Substitutions in a minibinder against an alphaproteobacterial copper(I)-binding protein

The starting design was a 64-residue minibinder that set one strand and one helix against a copper(I)-binding protein from Alphaproteobacteria.

Target sequence: MPFKWIPTLAAALMLAAAPTFAQDDTTLGSLTISAAMARATPPHAPVGGGFLTITNGGDEDDRLVAASTPIAGRVEIHEMKMDGDVMRMRPVTDGLPIPAGQTVVLEPGGYHLMLMELTDALTEGDTFELSLTFEKAGEVTVTVDIGPRGMSGAHGMRHSDG

Starting design: SDEVPIDMKNLEEVVKIVVEYLKKKFNRPEVFEKLLKNGLKPKAVFEQMPLLAMAYHFWQKENQ

Predicted starting complex, target first:
């Protein structure tokens, strides 16, 4: 009566592998959003930093005009620039241009997202949903991966994903 | 809009202010304490600048 039941079920379970790419590239028309990540925050932190890459593979300029997420009261687009010896960080209130054929990288030393009025800490290894609104292409939702506190944002350069 | 200027000649003072502010508010300013301990190395400061500037901005608003 003892069948080879277990070997058959084990093989079937191996073939039913988990979904693989909730955090991969997302397309909206001719736009590709990739490498969406945030840094972990301490408990009760009021803000967090978000980073991503937007590639416009189309023929028309677009503009990122808004972003939102359920885990923050609001999301702001910020720019960091050096002006001589003065670092200036400012909100980008007129939206972020995404020129035709260009790739725009949101990273700590340039444009980035500030997640304001966080509802809870951003915990390393978790994810959250981020909605992006573009002037022409419309709205898309991406999954953001939460990485370590204080991590450099340059880790994607070691991947072959481009 | 609320621009946050930081004169880099005053960076050490700004980081010390942010460390004390974060100790009081969140009890865990480890990233910025490490910046001070390691001598405010330009690359490390650059990577933390968005959060540093926002924390300094919040401190300023609370102490005006």
């Amino acid at each position: 009566m003892p069948f080879k039941w277990i070997p058959t079920l084990a093989a079937a379970l191996m073939l039913a592998a988990a979904p693989t790419f909730a955090q991969d590239d997302t397309t909206l028309g001719s736009l590709t959003i990739s490498a969406a990540m945030a840094r972990a925050t301490p408990p009760h932190a009021p803000v967090g930093g978000g980073f991503l890459t937007i590639t416009n593979g189309g023929d028309e300029d677009d503009r990122l005009v808004a972003a939102s997420t359920p885990i923050a009261g609001r999301v702001e687009i910020h720019e960091m620039k050096m002006d001589g010896d003065v670092m200036r960080m400012r909100p980008v209130t007129d939206g972020l241009p995404i020129p035709a054929g260009q790739t725009v990288v949101l990273e700590p030393g340039g444009y980035h997202l500030m997640l304001m009025e966080l509802t809870d800490a951003l915990t390393e290894g978790d994810t959250f949903e981020l909605s992006l609104t573009f002037e022409k292409a419309g709205e898309v939702t991406v999954t953001v991966d939460i990485g370590p506190r204080g991590m450099s944002g340059a880790h994607g350069m070691r991947h072959s994903d481009g | 809009s609320d621009e946050v200027p930081i004169d880099m000649k005053n960076l050490e003072e700004v980081v010390k202010i942010v460390v004390e502010y974060l100790k009081k508010k969140f009890n865990r300013p480890e990233v910025f304490e490490k910046l001070l301990k390691n001598g405010l190395k330009p690359k490390a400061v650059f990577e933390q600048m968005p959060l540093l500037a926002m924390a300094y901005h919040f401190w300023q608003k609370e102490n005006q």

The binder's strand and the loop after it formed backbone hydrogen bonds with target M89, M87 and D85. Its third helix covered a methionine-rich surface that included target M80, M89, M114 and M116, while binder F26 and V31 met nearby target loops. All structures and binding outcomes here were predicted by computer, not measured. Each round was compared with the parent, the best design up to that point.

Round 1. Q48F replaced a third-helix glutamine that hydrogen-bonded to the backbone of target G150. The variant ranked lower and could not be placed reliably on the target. A bulky aromatic ring may have been hard to accommodate at this polar spot.

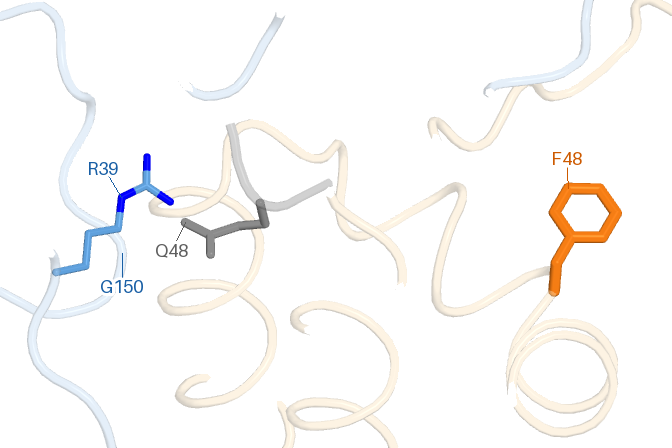
Q48F laid onto the parent's pose near target R39 and G150, with the old side chain in gray, the new one in orange and target residues in blue. Throughout, dashed lines are the polar contacts of just the one model drawn; some don't hold up in repeat predictions, and the text doesn't count them.

Round 2. P50M+M54N changed two third-helix residues: P50 lay against target P108 and H112, and M54 against target M89, M114 and M116. The pair was predicted to impair binding, and its contacts were uncertain. Either a longer side chain at 50 or a short polar one among the methionines could have been responsible.

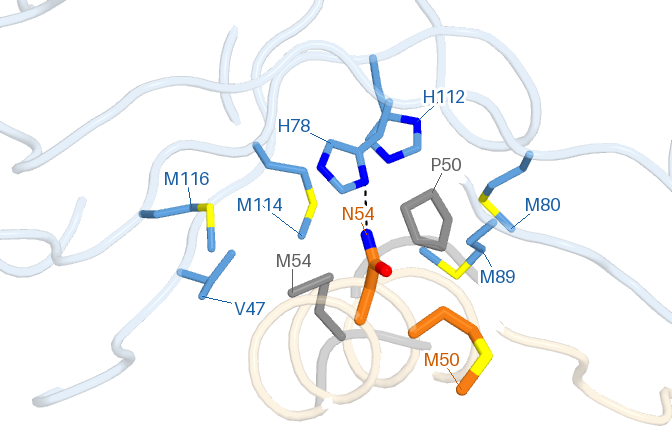
P50M and M54N with target M80, M89, H112, M114 and M116.

Round 3. V4L lengthened a strand residue whose backbone paired with target M89. This was expected to hurt binding, and no dependable complex emerged. Leucine favors strands less than β-branched valine does, which may have loosened the pairing.

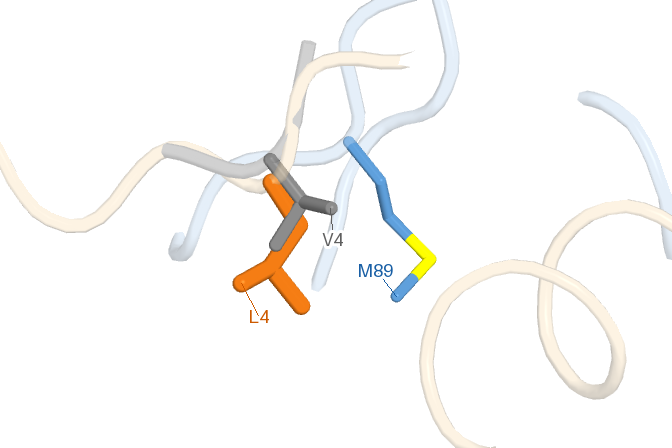
V4L beside target M89.

Round 4. I6F+E47L altered I6, which paired with and rested against target M87, and E47, whose backbone hydrogen-bonded to target R39. The design ranked lower, with its placement unresolved. Crowding along the strand and loss of an acid near arginine were both plausible causes.

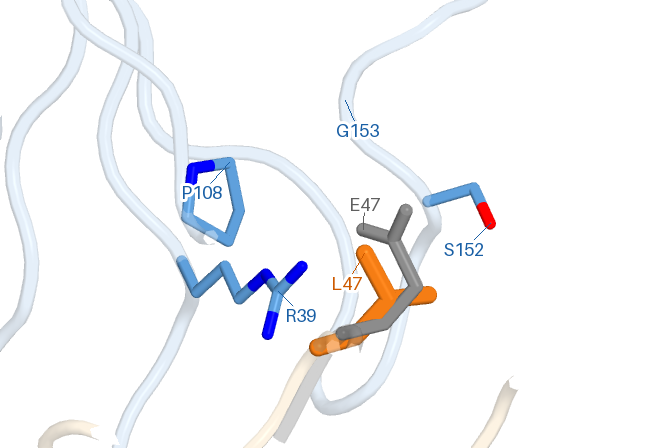
E47L laid onto the parent's pose, with target R39, P108, S152 and G153.

Round 5. F58N exchanged a third-helix ring that contacted target P46, V47 and M116 for a small amide. Predicted binding was impaired, and the model gave no trustworthy arrangement. Asparagine was probably too short and polar to cover this hydrophobic patch.

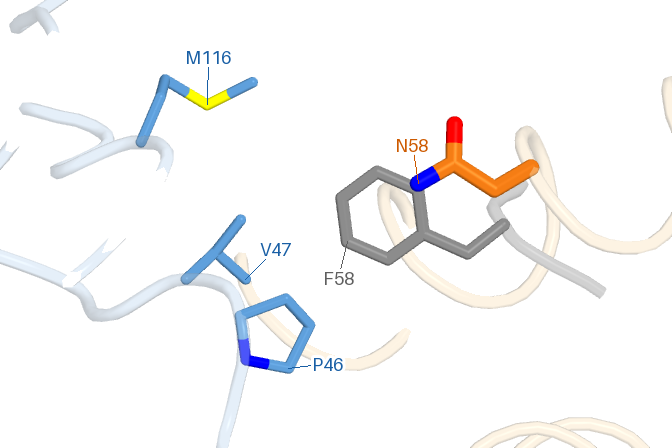
F58N with target P46, V47 and M116.

Round 6. Q48S shortened the glutamine that reached the backbone of target G150. The ranking was essentially unchanged, so the starting design remained the parent. Serine only grazed target R39, and binder M8 gained contact with target M87. The glutamine's hydrogen bond thus seemed dispensable, pointing to bulk or hydrophobicity as the trouble with phenylalanine.

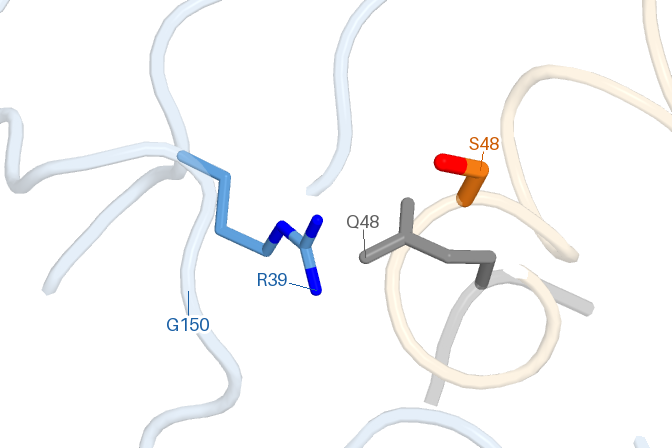
Q48S near target R39 and G150.

Round 7. F46I replaced a third-helix phenylalanine lying against target M80 and G109. It was predicted to improve binding and was carried forward. Isoleucine contacted target P108 instead, and binder M8 gained target M87, while binder D7 lost target V86 and binder F26 lost target H44 and P46. The smaller side chain may have let the helix settle better, though the contacts alone did not explain the gain.

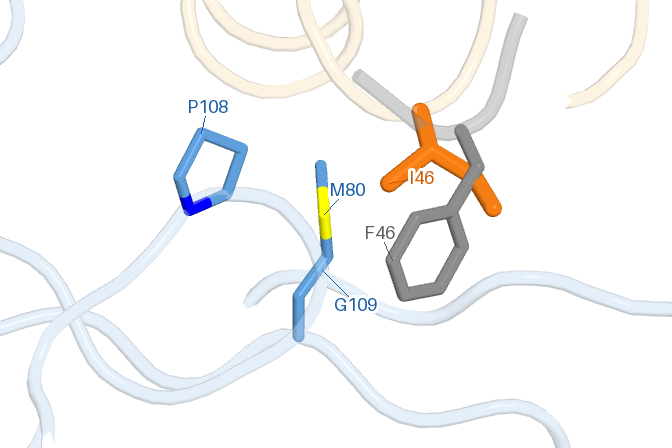
F46I with target M80, P108 and G109.

Round 8. E47M removed the charge from a glutamate that rested against target R39 in the new parent. The variant ranked far lower and had no reliable bound position. An acid beside that arginine appeared to matter, a reading also consistent with the leucine variant in round 4.

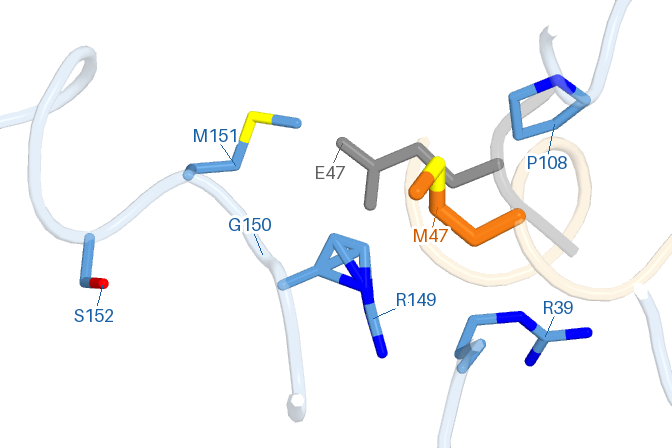
E47M with target R39, P108 and the loop from R149 to S152.

Round 9. N27I changed a loop asparagine that hydrogen-bonded to the backbone of target P43 and H44. The substitution was expected to help binding and joined F46I in the parent. Isoleucine nestled against target P42, H44 and A45. Nonpolar contact with this loop was perhaps worth more than hydrogen bonds that water could also supply.

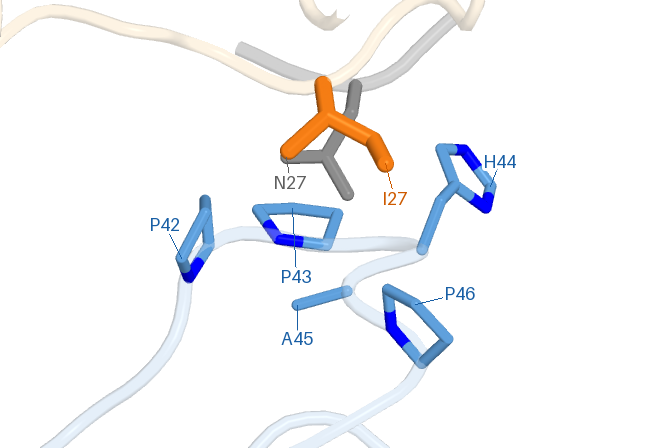
N27I beside the target loop from P42 to P46.

Round 10. P50D put an acid in place of the proline that touched target M80, P108 and H112. It was predicted to impair binding severely, leaving the geometry of the complex in doubt. Burying a charge in this largely nonpolar site was probably costly. Both replacements tried here suggested a preference for compact proline.

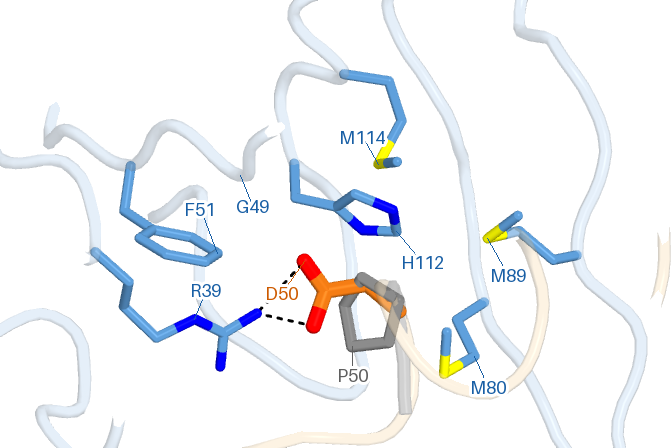
P50D among target residues including R39, M80, M89, H112 and M114.

Round 11. M8A+I27H changed two loop positions. M8 contacted target M82, D85 and M87 and paired with the D85 backbone, while I27 met target P42, H44 and A45. The combination ranked far lower, and its contacts could not be assigned. Each substitution reduced hydrophobic surface, so either or both may have caused the drop.

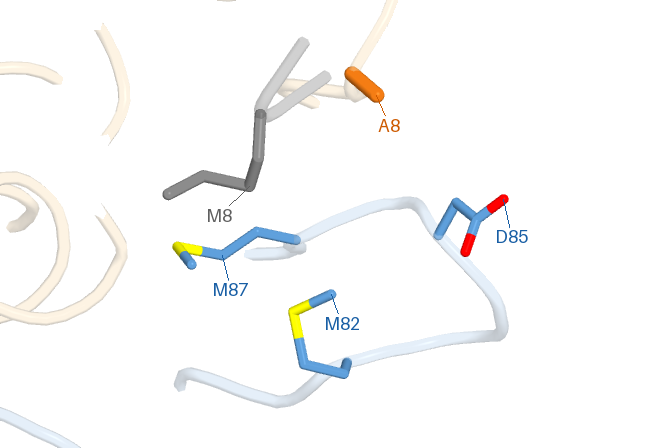
M8A with target M82, D85 and M87.

Round 12. P5V+R28D replaced a strand proline lying against target R88 and a loop arginine close to the like charge of target R149. Together they were predicted to improve binding, and both entered the parent. D28 contacted target P42 and formed a salt bridge and a backbone hydrogen bond with R149, whereas V5 only brushed target V86, M87 and R88. Binder I6 gained packing against target M87, and binder P50 lost target M80. Relief of charge repulsion and a more regular strand were both credible reasons, but neither substitution was tested alone.

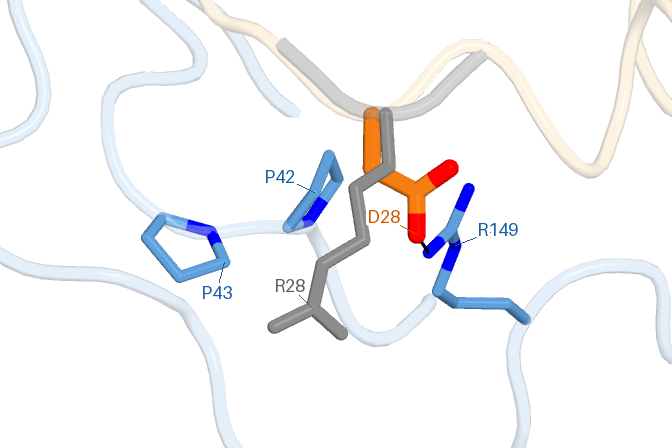
R28D with target P42, P43 and R149.

Round 13. V31E introduced an acid where second-helix valine leaned on target R149. Predicted binding hardly moved, and the parent was kept. Glutamate contacted target R149 and G150 without forming a salt bridge, which may be why the extra charge brought no benefit.

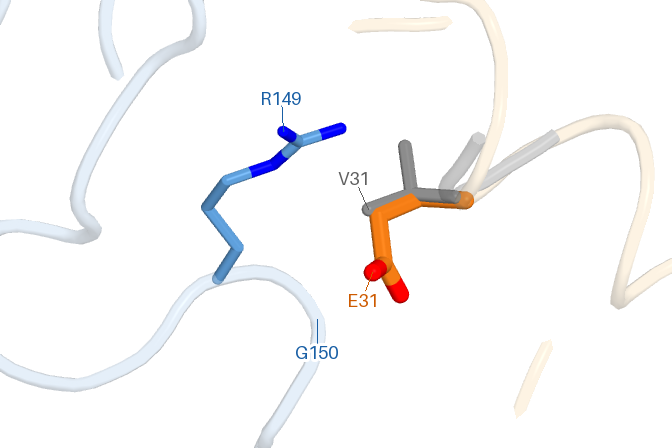
V31E beside target R149 and G150.

Round 14. D7N+M54Q changed a strand aspartate in light contact with target D85 and V86, and the methionine set against target M89, M114 and M116. The pair ranked level with the parent and was not retained. N7 stayed peripheral, and Q54 touched target V47, M114 and M116. Binder V4 gained packing against target M89, while binder D28 lost its backbone bond to target R149. Glutamine was perhaps long enough to preserve much of methionine's packing.

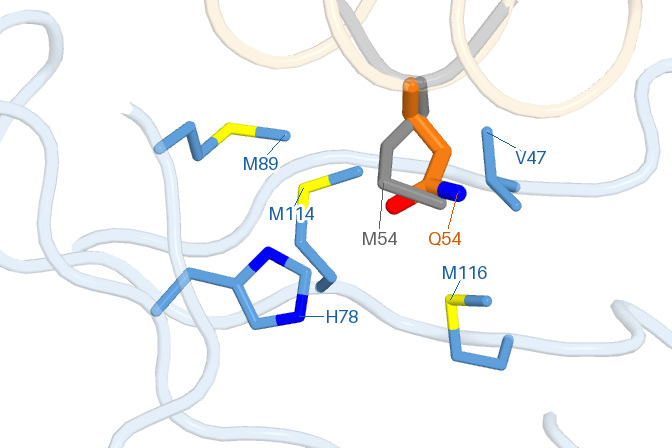
M54Q with target V47, H78, M89, M114 and M116.

Round 15. A53I enlarged a third-helix alanine facing target M89. This was expected to hurt binding. Isoleucine still met M89, but contacts shifted elsewhere: binder V5, M8 and P50 gained target V86, M82 and M80, respectively, while binder D2 and I6 lost target P91 and M87. The added bulk may have nudged the binder into a poorer fit.

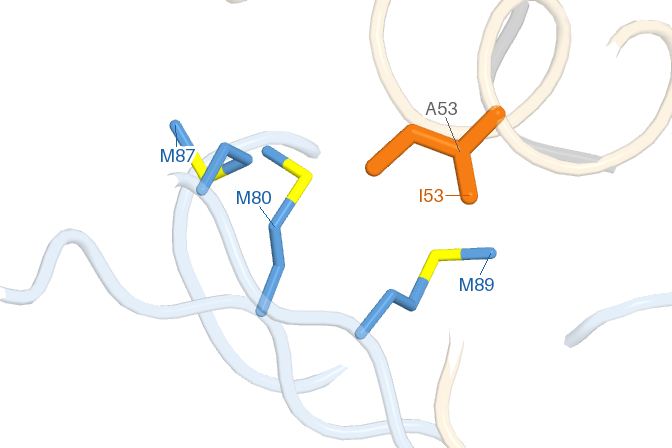
A53I with target M80, M87 and M89.

Round 16. M8L replaced the loop methionine that touched target D85 and paired with its backbone. The substitution was predicted to be neutral and was left out. Leucine kept both interactions and added target M82, although binder D28 lost its backbone bond to target R149. A hydrophobic residue of similar size apparently served equally well.

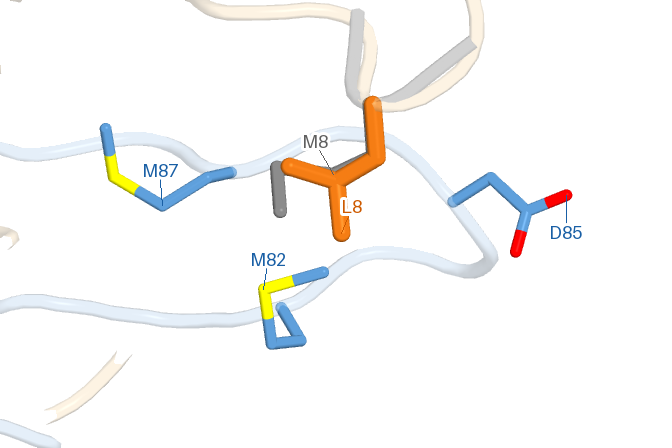
M8L with target M82, D85 and M87.

Round 17. D28Q neutralized the aspartate that contacted target P42 and held target R149 through a salt bridge and a backbone hydrogen bond. The variant ranked about the same, and the parent stood. Glutamine made only glancing contact with either residue. The gain in round 12 therefore probably owed more to removing arginine, to P5V, or to both than to the salt bridge.

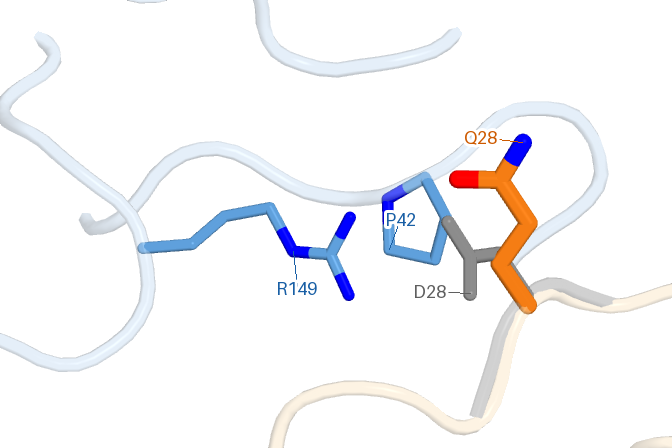
D28Q near target P42 and R149.

The best design came from round 12 and carried P5V+N27I+R28D+F46I. It ranked far higher than the start, and its interface was predicted with confidence.

Final design: SDEVVIDMKNLEEVVKIVVEYLKKKFIDPEVFEKLLKNGLKPKAVIEQMPLLAMAYHFWQKENQ

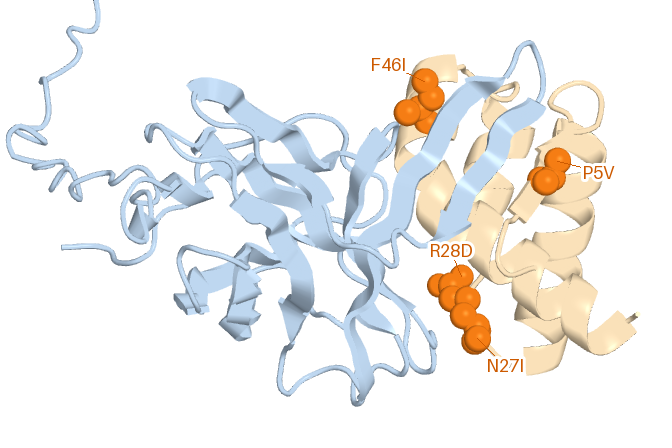
The whole final complex, with the target in pale blue, the binder in pale orange and the side chains that differ from the start as orange spheres.

The predictions favored a binder that paired its backbone with target M89, M87 and D85 through positions 4, 6 and 8. Valine was preferred to leucine at 4, isoleucine was retained at 6, and methionine or leucine suited 8. Along the third helix, they favored isoleucine over phenylalanine at 46, compact P50 and A53, and aromatic F58, with a long side chain at 54 against the target's methionines. They also favored glutamate at 47, which formed a salt bridge with target R39 in the final model.

In the binder's loop, the higher-ranked designs had hydrophobic isoleucine at 27 and aspartate or glutamine at 28, near target R149. Serine at 48 and glutamate at 31 were tolerated. The predictions argued most strongly against an acid at 50 or loss of the acid at 47, and also against bulky hydrophobic residues at 48 or 53 and a small polar one at 58.